Designing an antibody against the endoribonuclease YoeB

How does an antibody grip a surface that is partly greasy and partly charged? This site on YoeB, an endoribonuclease from Lactobacillales, sets hydrophobic strands beside loops bearing aspartate and asparagine. Covering the strands pushes water away, and any polar group buried along with them then needs a new partner.

Here is the target: MNVIWSDESWKDFEYWLDNDKKISKRIRKLIKNTRCTPFEGIGKPEPLKGDMSGLWSRRITNEHRFIYFIDDNGLNIVSVRFHYFD

And here is the starting antibody Fv: VH: EVQLVQSGAEVKKPGESLKISCKGSGYTFTTYFIGWVRQMPGKGLEWMGDILTAFSFITYSEKFKVQVTISADKSISTAYLQWSSLKASDTAMYYCARSLRTKRRISRRLFDYWGQGTLVTVSS VL: DIVMTQTPLSLSVTPGQPASISCRSSQSLLNYFGYNLLHWYLQKPGQSPQLLIYKVSNRASGVPDRFSGSGSGTDFTLKISRVEAEDVGVYYCSQTFNNTATFGQGTKVEIK

Computed backbone of the complex, before any changes:
Amino acid sequence: MNVIWSDESWKDFEYWLDNDKKISKRIRKLIKNTRCTPFEGIGKPEPLKGDMSGLWSRRITNEHRFIYFIDDNGLNIVSVRFHYFD
Amino acid sequence: EVQLVQSGAEVKKPGESLKISCKGSGYTFTTYFIGWVRQMPGKGLEWMGDILTAFSFITYSEKFKVQVTISADKSISTAYLQWSSLKASDTAMYYCARSLRTKRRISRRLFDYWGQGTLVTVSS
Amino acid sequence: DIVMTQTPLSLSVTPGQPASISCRSSQSLLNYFGYNLLHWYLQKPGQSPQLLIYKVSNRASGVPDRFSGSGSGTDFTLKISRVEAEDVGVYYCSQTFNNTATFGQGTKVEIK
Repeated sequence: MNVIWSDESWKDFEYWLDNDKKISKRIRKLIKNTRCTPFEGIGKPEPLKGDMSGLWSRRITNEHRFIYFIDDNGLNIVSVRFHYFD
Repeated sequence: EVQLVQSGAEVKKPGESLKISCKGSGYTFTTYFIGWVRQMPGKGLEWMGDILTAFSFITYSEKFKVQVTISADKSISTAYLQWSSLKASDTAMYYCARSLRTKRRISRRLFDYWGQGTLVTVSS
Repeated sequence: DIVMTQTPLSLSVTPGQPASISCRSSQSLLNYFGYNLLHWYLQKPGQSPQLLIYKVSNRASGVPDRFSGSGSGTDFTLKISRVEAEDVGVYYCSQTFNNTATFGQGTKVEIK
């Protein structure tokens, strides 16, 4: 399926590409797995609740989460540098 | 009951700024996309862009992306459409609309509820 | 952009008679998940648009069963089995494929 980035989520991914190769490789692996099995697989995929219901989370690290949603066009990446709400 | 209530009609001059609003109620505002649709007088519908307010996830139509700004204030369940400098050609009806979704899938730009519209008139 | 072309642009119908509106897209609307991203709206005079049919054939909540949709790929049809006075207005098809949305030109339906 197609992968869609926001300007902000792409900027955060570029930060990881420049500053931490382990995290950027982990994000690529999460994307690949999520494209195949959007709601199951690596990173303990969980639906977000409350005000963020409809979004999904997978673990990058203890501090960082891969936040995404599936629409009729594909995988939308909302955040790859976000841990405050988890 | 789901409702989208838009701000009132506006009469403006070319070059003035404008910010119109769309307030959602009867549902969890932050979990749905709000889209903006233009209807020029006597014309059809044009999608302008949409926003998911939980993360300010914004997409613009290529036609409109340098002409308007889409934003939201999730604390008051309100989305906004904004011009920095209006033109006479911006005279139109502007609708906000909520995108359909299920638990697992968002049907972006498939609008199940619409606001009443905001008529914007720009004349010298 | 995906161009949506409606025919006819105007339709005058005797009450109780059927009506049919065609919508053609410039490319296939079939998505990765195997369904077509084609929808229908009605804008009654002086009102906001309202959703009638989504994803080709699913009726929106509160839409009477005299409305039905069909088609696939690039060719789609909205049918009204028996037109009533309340069905007057402009009918729009729309596509939501490829991270965009475009609408057809509209079909004005009137009672004669």

I mark antibody residues HC for the heavy chain and LC for the light chain, numbered sequentially along each; residues without a prefix belong to YoeB. All structures and outcomes come from computation, and none has been measured in a laboratory. The starting design is our first lead.

We begin with LC F33I+L37N, both in CDR-L1. The phenylalanine rests against M1 and I70, and the leucine against D72. The pair is predicted to bind far worse. Both new side chains only graze the target, and the salt bridges from HC R108 to D71 and LC K55 to D72 disappear. The original residues may help seat this acidic turn.

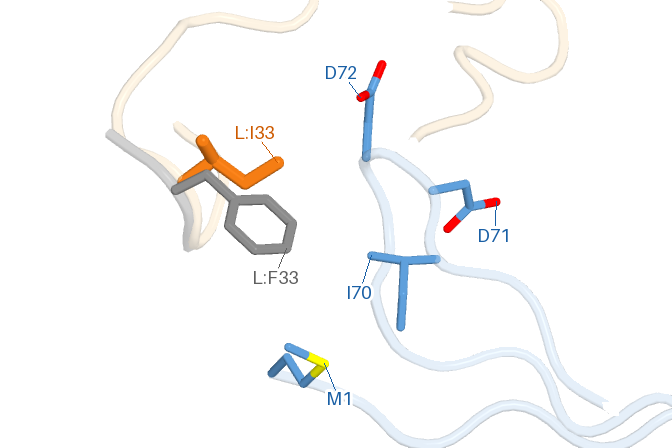
LC F33I near target M1, I70, D71 and D72, with the old side chain gray, the new one orange and target residues blue. Only one of the repeated predictions is pictured each time, with dashes for its possible hydrogen bonds; some don't hold up in repeat predictions, and the text doesn't count them.

Next is HC S107Y in CDR-H3, where the serine hydrogen-bonds to D72. This change is predicted to be very harmful. No reliable pose emerges, so I can only suggest that a large ring does not fit where a small hydroxyl meets the carboxylate.

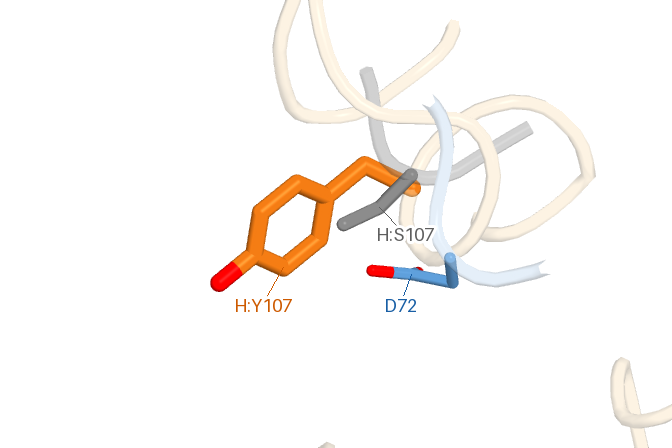
HC S107Y, laid onto the earlier design's pose, beside target D72.

HC R105W+R108Y replaces two arginines in the same loop. Both lie against D71, and HC R108 also forms a salt bridge with it, touches F69 and hydrogen-bonds to N76. Predicted binding is much worse. The complex is too uncertain to read, though losing two positive charges beside an aspartate is a plausible cost.

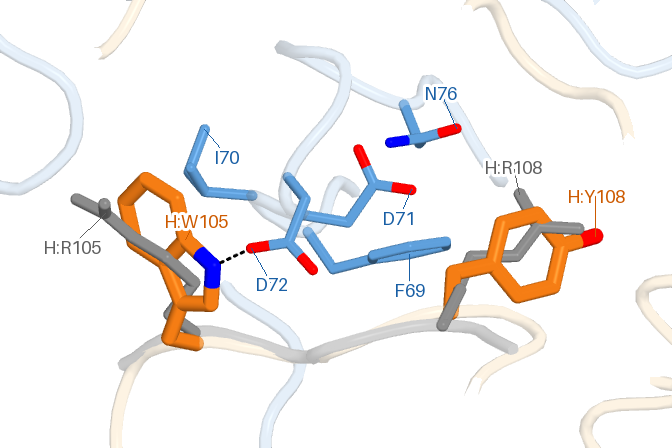
HC R105W+R108Y with target F69, I70, D71, D72 and N76.

Now take HC F57Y+S107E. The CDR-H2 phenylalanine covers S6, F69 and V78, while the serine bonds to D72. Together the changes are predicted to be strongly harmful. Tyrosine keeps those contacts and adds a hydrogen bond to N76, but glutamate puts negative charge next to D72, and the backbone bond from HC I106 to D72 goes. Repulsion is the likelier culprit, although neither change is tested alone.

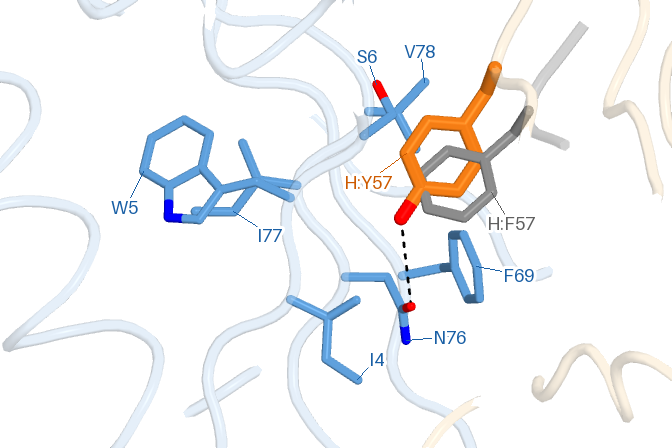
HC F57Y among target S6, F69, N76 and V78.

In HC A54D + LC Y32W, the CDR-H2 alanine starts out brushing D51 and M52, and the CDR-L1 tyrosine leans on M1. The variant is predicted to bind far worse. Tryptophan still reaches M1, but the aspartate finds no stable partner, the antibody shifts, and HC T30 and HC T31 let go of D51. An acid near D51 may push that edge away.

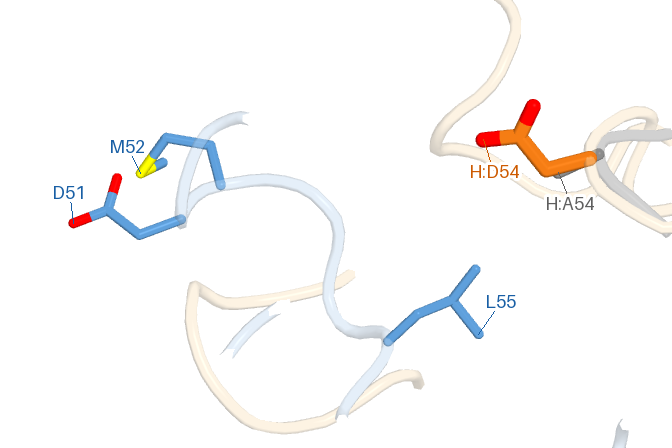
HC A54D near target D51, M52 and L55.

HC L52V+I106R alters two residues that touch F69, one in CDR-H2 and one in CDR-H3. The isoleucine also pairs its backbone with those of I70 and D72. This combination is predicted to bind better, and it becomes the current lead. Those contacts survive, while arginine adds hydrogen bonds to the backbone of S53 and G54 and lies along G54 and D71. Its reach and polar tip probably help, though valine may contribute.

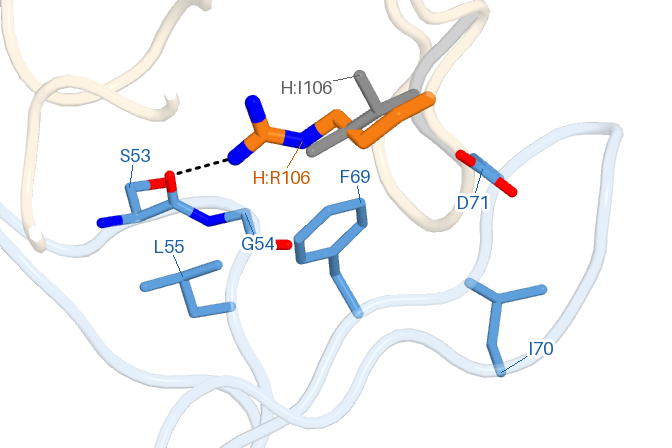
HC I106R with target S53, G54, F69, I70 and D71.

From there we try HC S107N + LC K55N. Both original residues engage D72, the serine by a hydrogen bond and the CDR-L2 lysine by a salt bridge. The result is predicted to be very harmful. Neither asparagine takes over the bond, and HC R106 loses its link to G54. Polarity alone seems insufficient around D72.

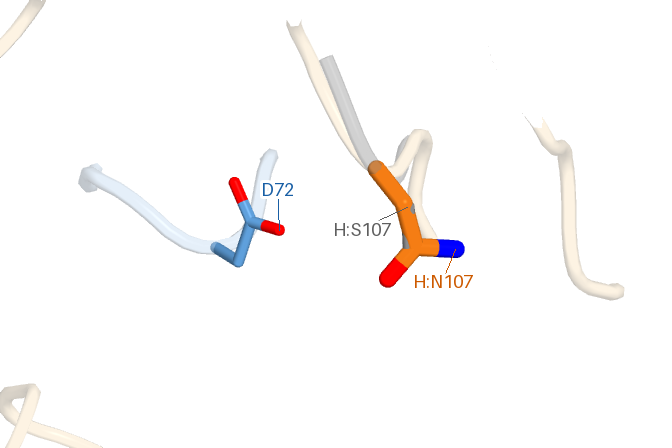
HC S107N beside target D72.

HC F57T changes the ring that, in the current lead, spans W5, S6, F69 and V78. Binding is predicted to be far worse. There is no trustworthy pose to inspect, but threonine is presumably too small to cover this stretch of strands.

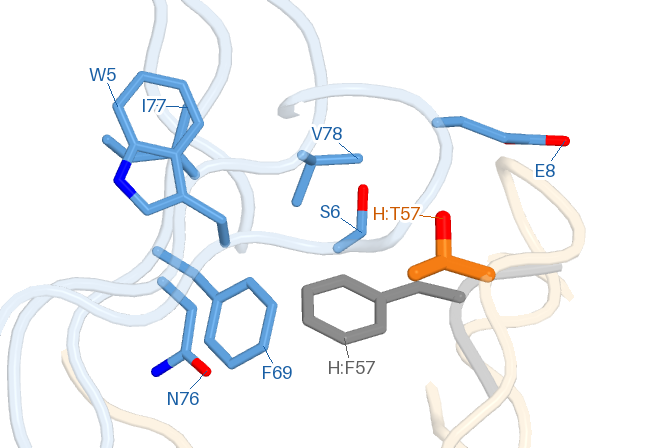
HC F57T with target W5, S6, F69 and V78.

What about HC R104E, at a CDR-H3 arginine resting on F39? It is predicted to bind much worse. Glutamate hardly reaches F39, and elsewhere HC F57 loses F69 and HC R106 loses its bond to G54. Both the shorter chain and the reversed charge, at an aspartate-rich site, could be responsible.

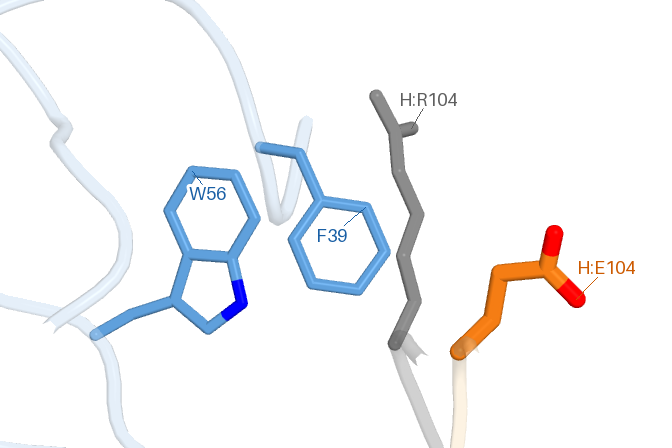
HC R104E near target F39 and W56.

HC F55I takes us back to CDR-H2, where the ring nestles among M52, L55, I67, V78 and Y84. The change is predicted to be harmful, though less severely. Isoleucine retains M52, L55 and V78 and picks up F85, but gives up I67 and Y84. A broad ring apparently fills this hydrophobic patch better than a branched chain.

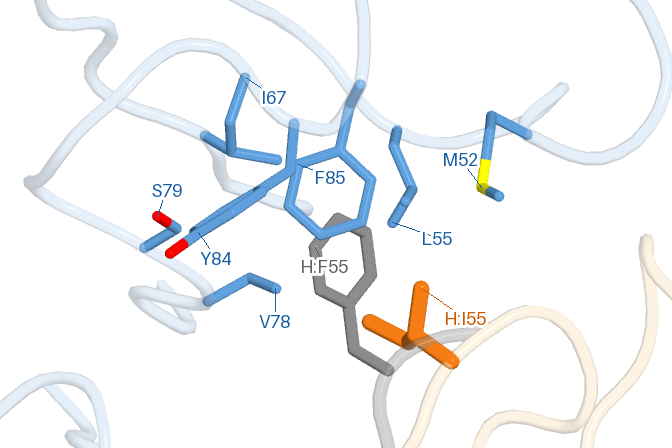
HC F55I among target M52, L55, I67, V78, Y84 and F85.

With HC R106N we revisit the arginine that bonds to S53 and G54, lies across F69 and D71, and pairs its backbone with I70 and D72. This variant is predicted to bind far worse. Asparagine merely skims I70, D71 and D72, without even the backbone pairing. It is probably too short to bridge the site.

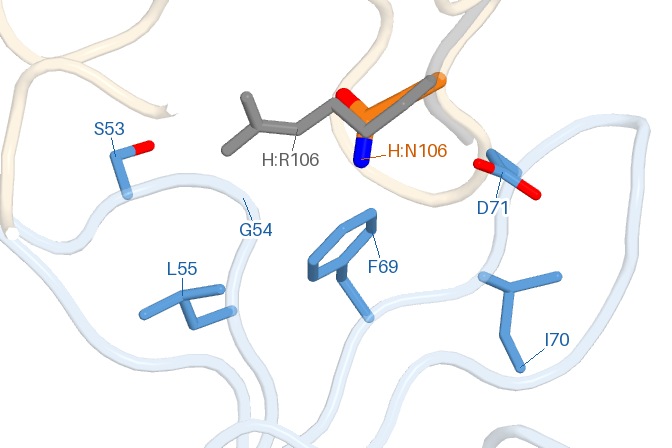
HC R106N with target S53, G54, F69, I70 and D71.

The next trial is HC R101L+R104K, both in CDR-H3. The first arginine hydrogen-bonds to the backbone of S53, and the second sits on F39. The pair is predicted to be highly harmful. Lysine keeps F39, whereas leucine trades the S53 bond for contact with F69, and LC Y35 comes away from D72. I suspect the lost polar contacts, but cannot divide the blame between the changes.

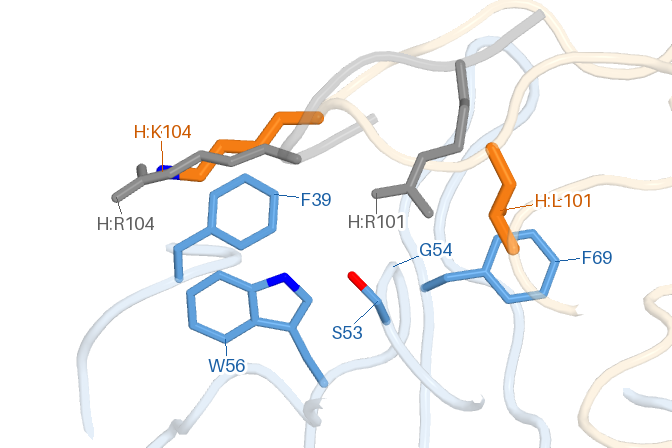
HC R101L+R104K with target F39, S53, G54 and F69.

HC R106G removes the side chain that stretches over F69 and D71 to S53 and G54. Predicted binding is again far worse. Glycine preserves the backbone bonds to I70 and D72, but the other contacts vanish, and LC Y35 releases D72. This suggests that backbone pairing is not enough, and that the arginine side chain itself matters.

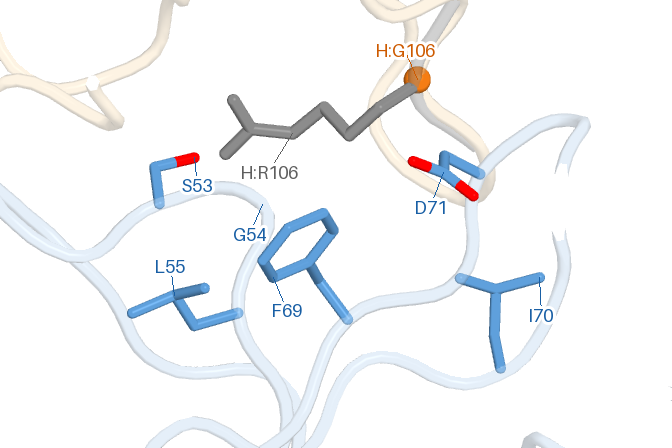
HC R106G with target S53, G54, F69, I70 and D71.

One position earlier, HC R105I replaces an arginine that now only brushes F39 and I70. The change is predicted to be helpful and joins the current lead. Isoleucine settles against F39, I70 and D71, and HC F57 gains I4, although HC R106 gives up its bond to S53. A compact hydrophobic group likely suits F39 and I70 better than a flexible, charged one.

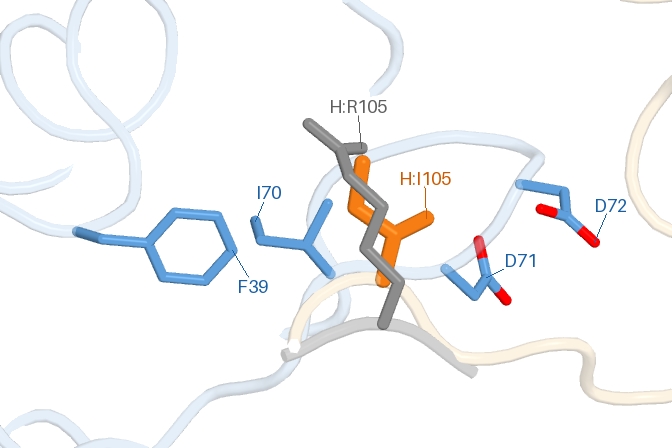
HC R105I beside target F39, I70, D71 and D72.

Then comes HC F57Q+R108M. The phenylalanine now covers I4, W5, S6, F69, N76 and V78, while the arginine lies on F69 and D71 and hydrogen-bonds to N76. This design is predicted to bind much worse. Glutamine bonds to S6 but otherwise keeps only V78; methionine preserves the packing without the N76 bond. Either the reduced coverage or the missing polar tip could account for it.

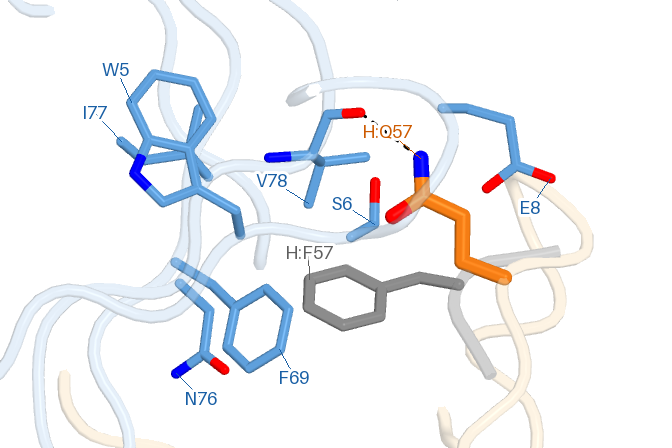
HC F57Q with target W5, S6, F69, N76 and V78.

HC T30A+R108N changes that same arginine along with a CDR-H1 threonine that hydrogen-bonds to the backbone of D51. The effect is predicted to be very harmful. Alanine touches D51 without bonding, and asparagine bonds to D71 but leaves F69 and N76. HC V52 also loses F69, so the arginine's length may support the packing here, though the threonine's bond could matter too.

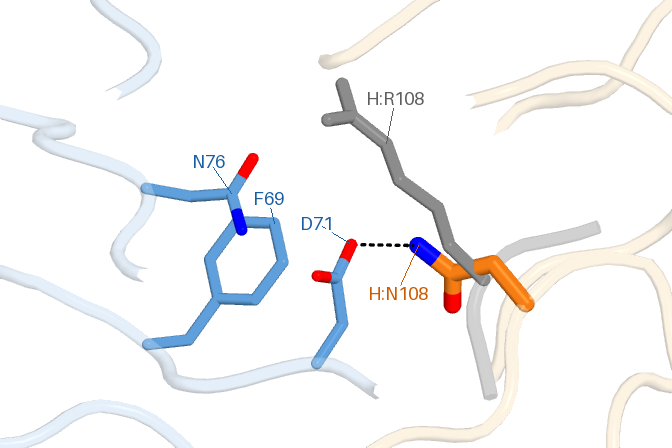
HC R108N with target F69, D71 and N76.

Consider HC A54V + LC F97N. The alanine only grazes L55, and the CDR-L3 phenylalanine only grazes N73. The pair is predicted to be harmless but no better, so the current lead stays. Valine lightly touches D51, M52 and L55, and asparagine remains at the fringe of N73. Neither position seems to bear much load.

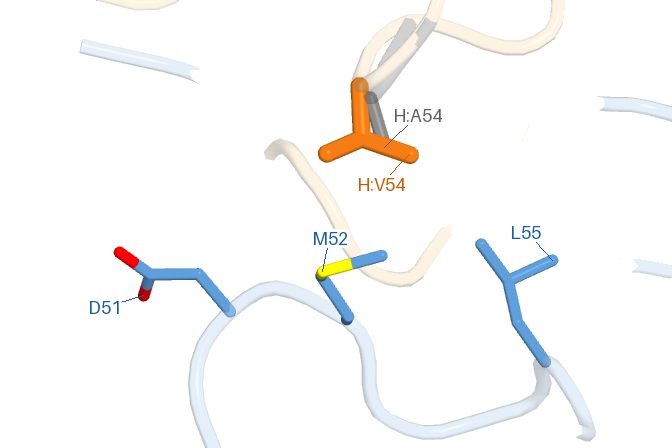
HC A54V near target D51, M52 and L55.

The best design overall carries HC L52V+R105I+I106R. It is predicted to bind far better than the start, with a confidently modelled interface.

Its sequence is: VH: EVQLVQSGAEVKKPGESLKISCKGSGYTFTTYFIGWVRQMPGKGLEWMGDIVTAFSFITYSEKFKVQVTISADKSISTAYLQWSSLKASDTAMYYCARSLRTKRIRSRRLFDYWGQGTLVTVSS VL: DIVMTQTPLSLSVTPGQPASISCRSSQSLLNYFGYNLLHWYLQKPGQSPQLLIYKVSNRASGVPDRFSGSGSGTDFTLKISRVEAEDVGVYYCSQTFNNTATFGQGTKVEIK

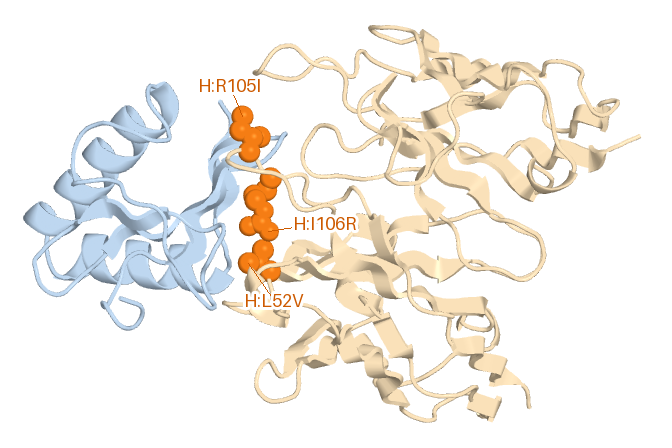
The whole final complex, with YoeB pale blue, the antibody pale orange and the side chains of HC L52V+R105I+I106R as orange spheres.

So what does YoeB want from a binder? On the hydrophobic strands, the predictions favor aromatic rings: HC F55 against M52, L55, I67 and V78, and HC F57 across the patch around W5, F69 and V78. In CDR-H3 they favor a compact hydrophobic residue at HC 105, facing F39 and I70, and arginine at HC 106, reaching G54 while its backbone pairs with I70 and D72. They also favor keeping arginine at HC 101, 104 and 108, although the evidence for HC 101 and 108 comes only from combined changes.

Around D72, the preferred arrangement is a small hydrogen-bonding residue, HC S107, supported by LC Y35, LC L37 and the positive charge of LC K55, with LC F33 covering nearby M1 and I70. The predictions argue against placing acids near the target's aspartates, putting bulk at HC 107, or shrinking the rings and long side chains that span the center of the site.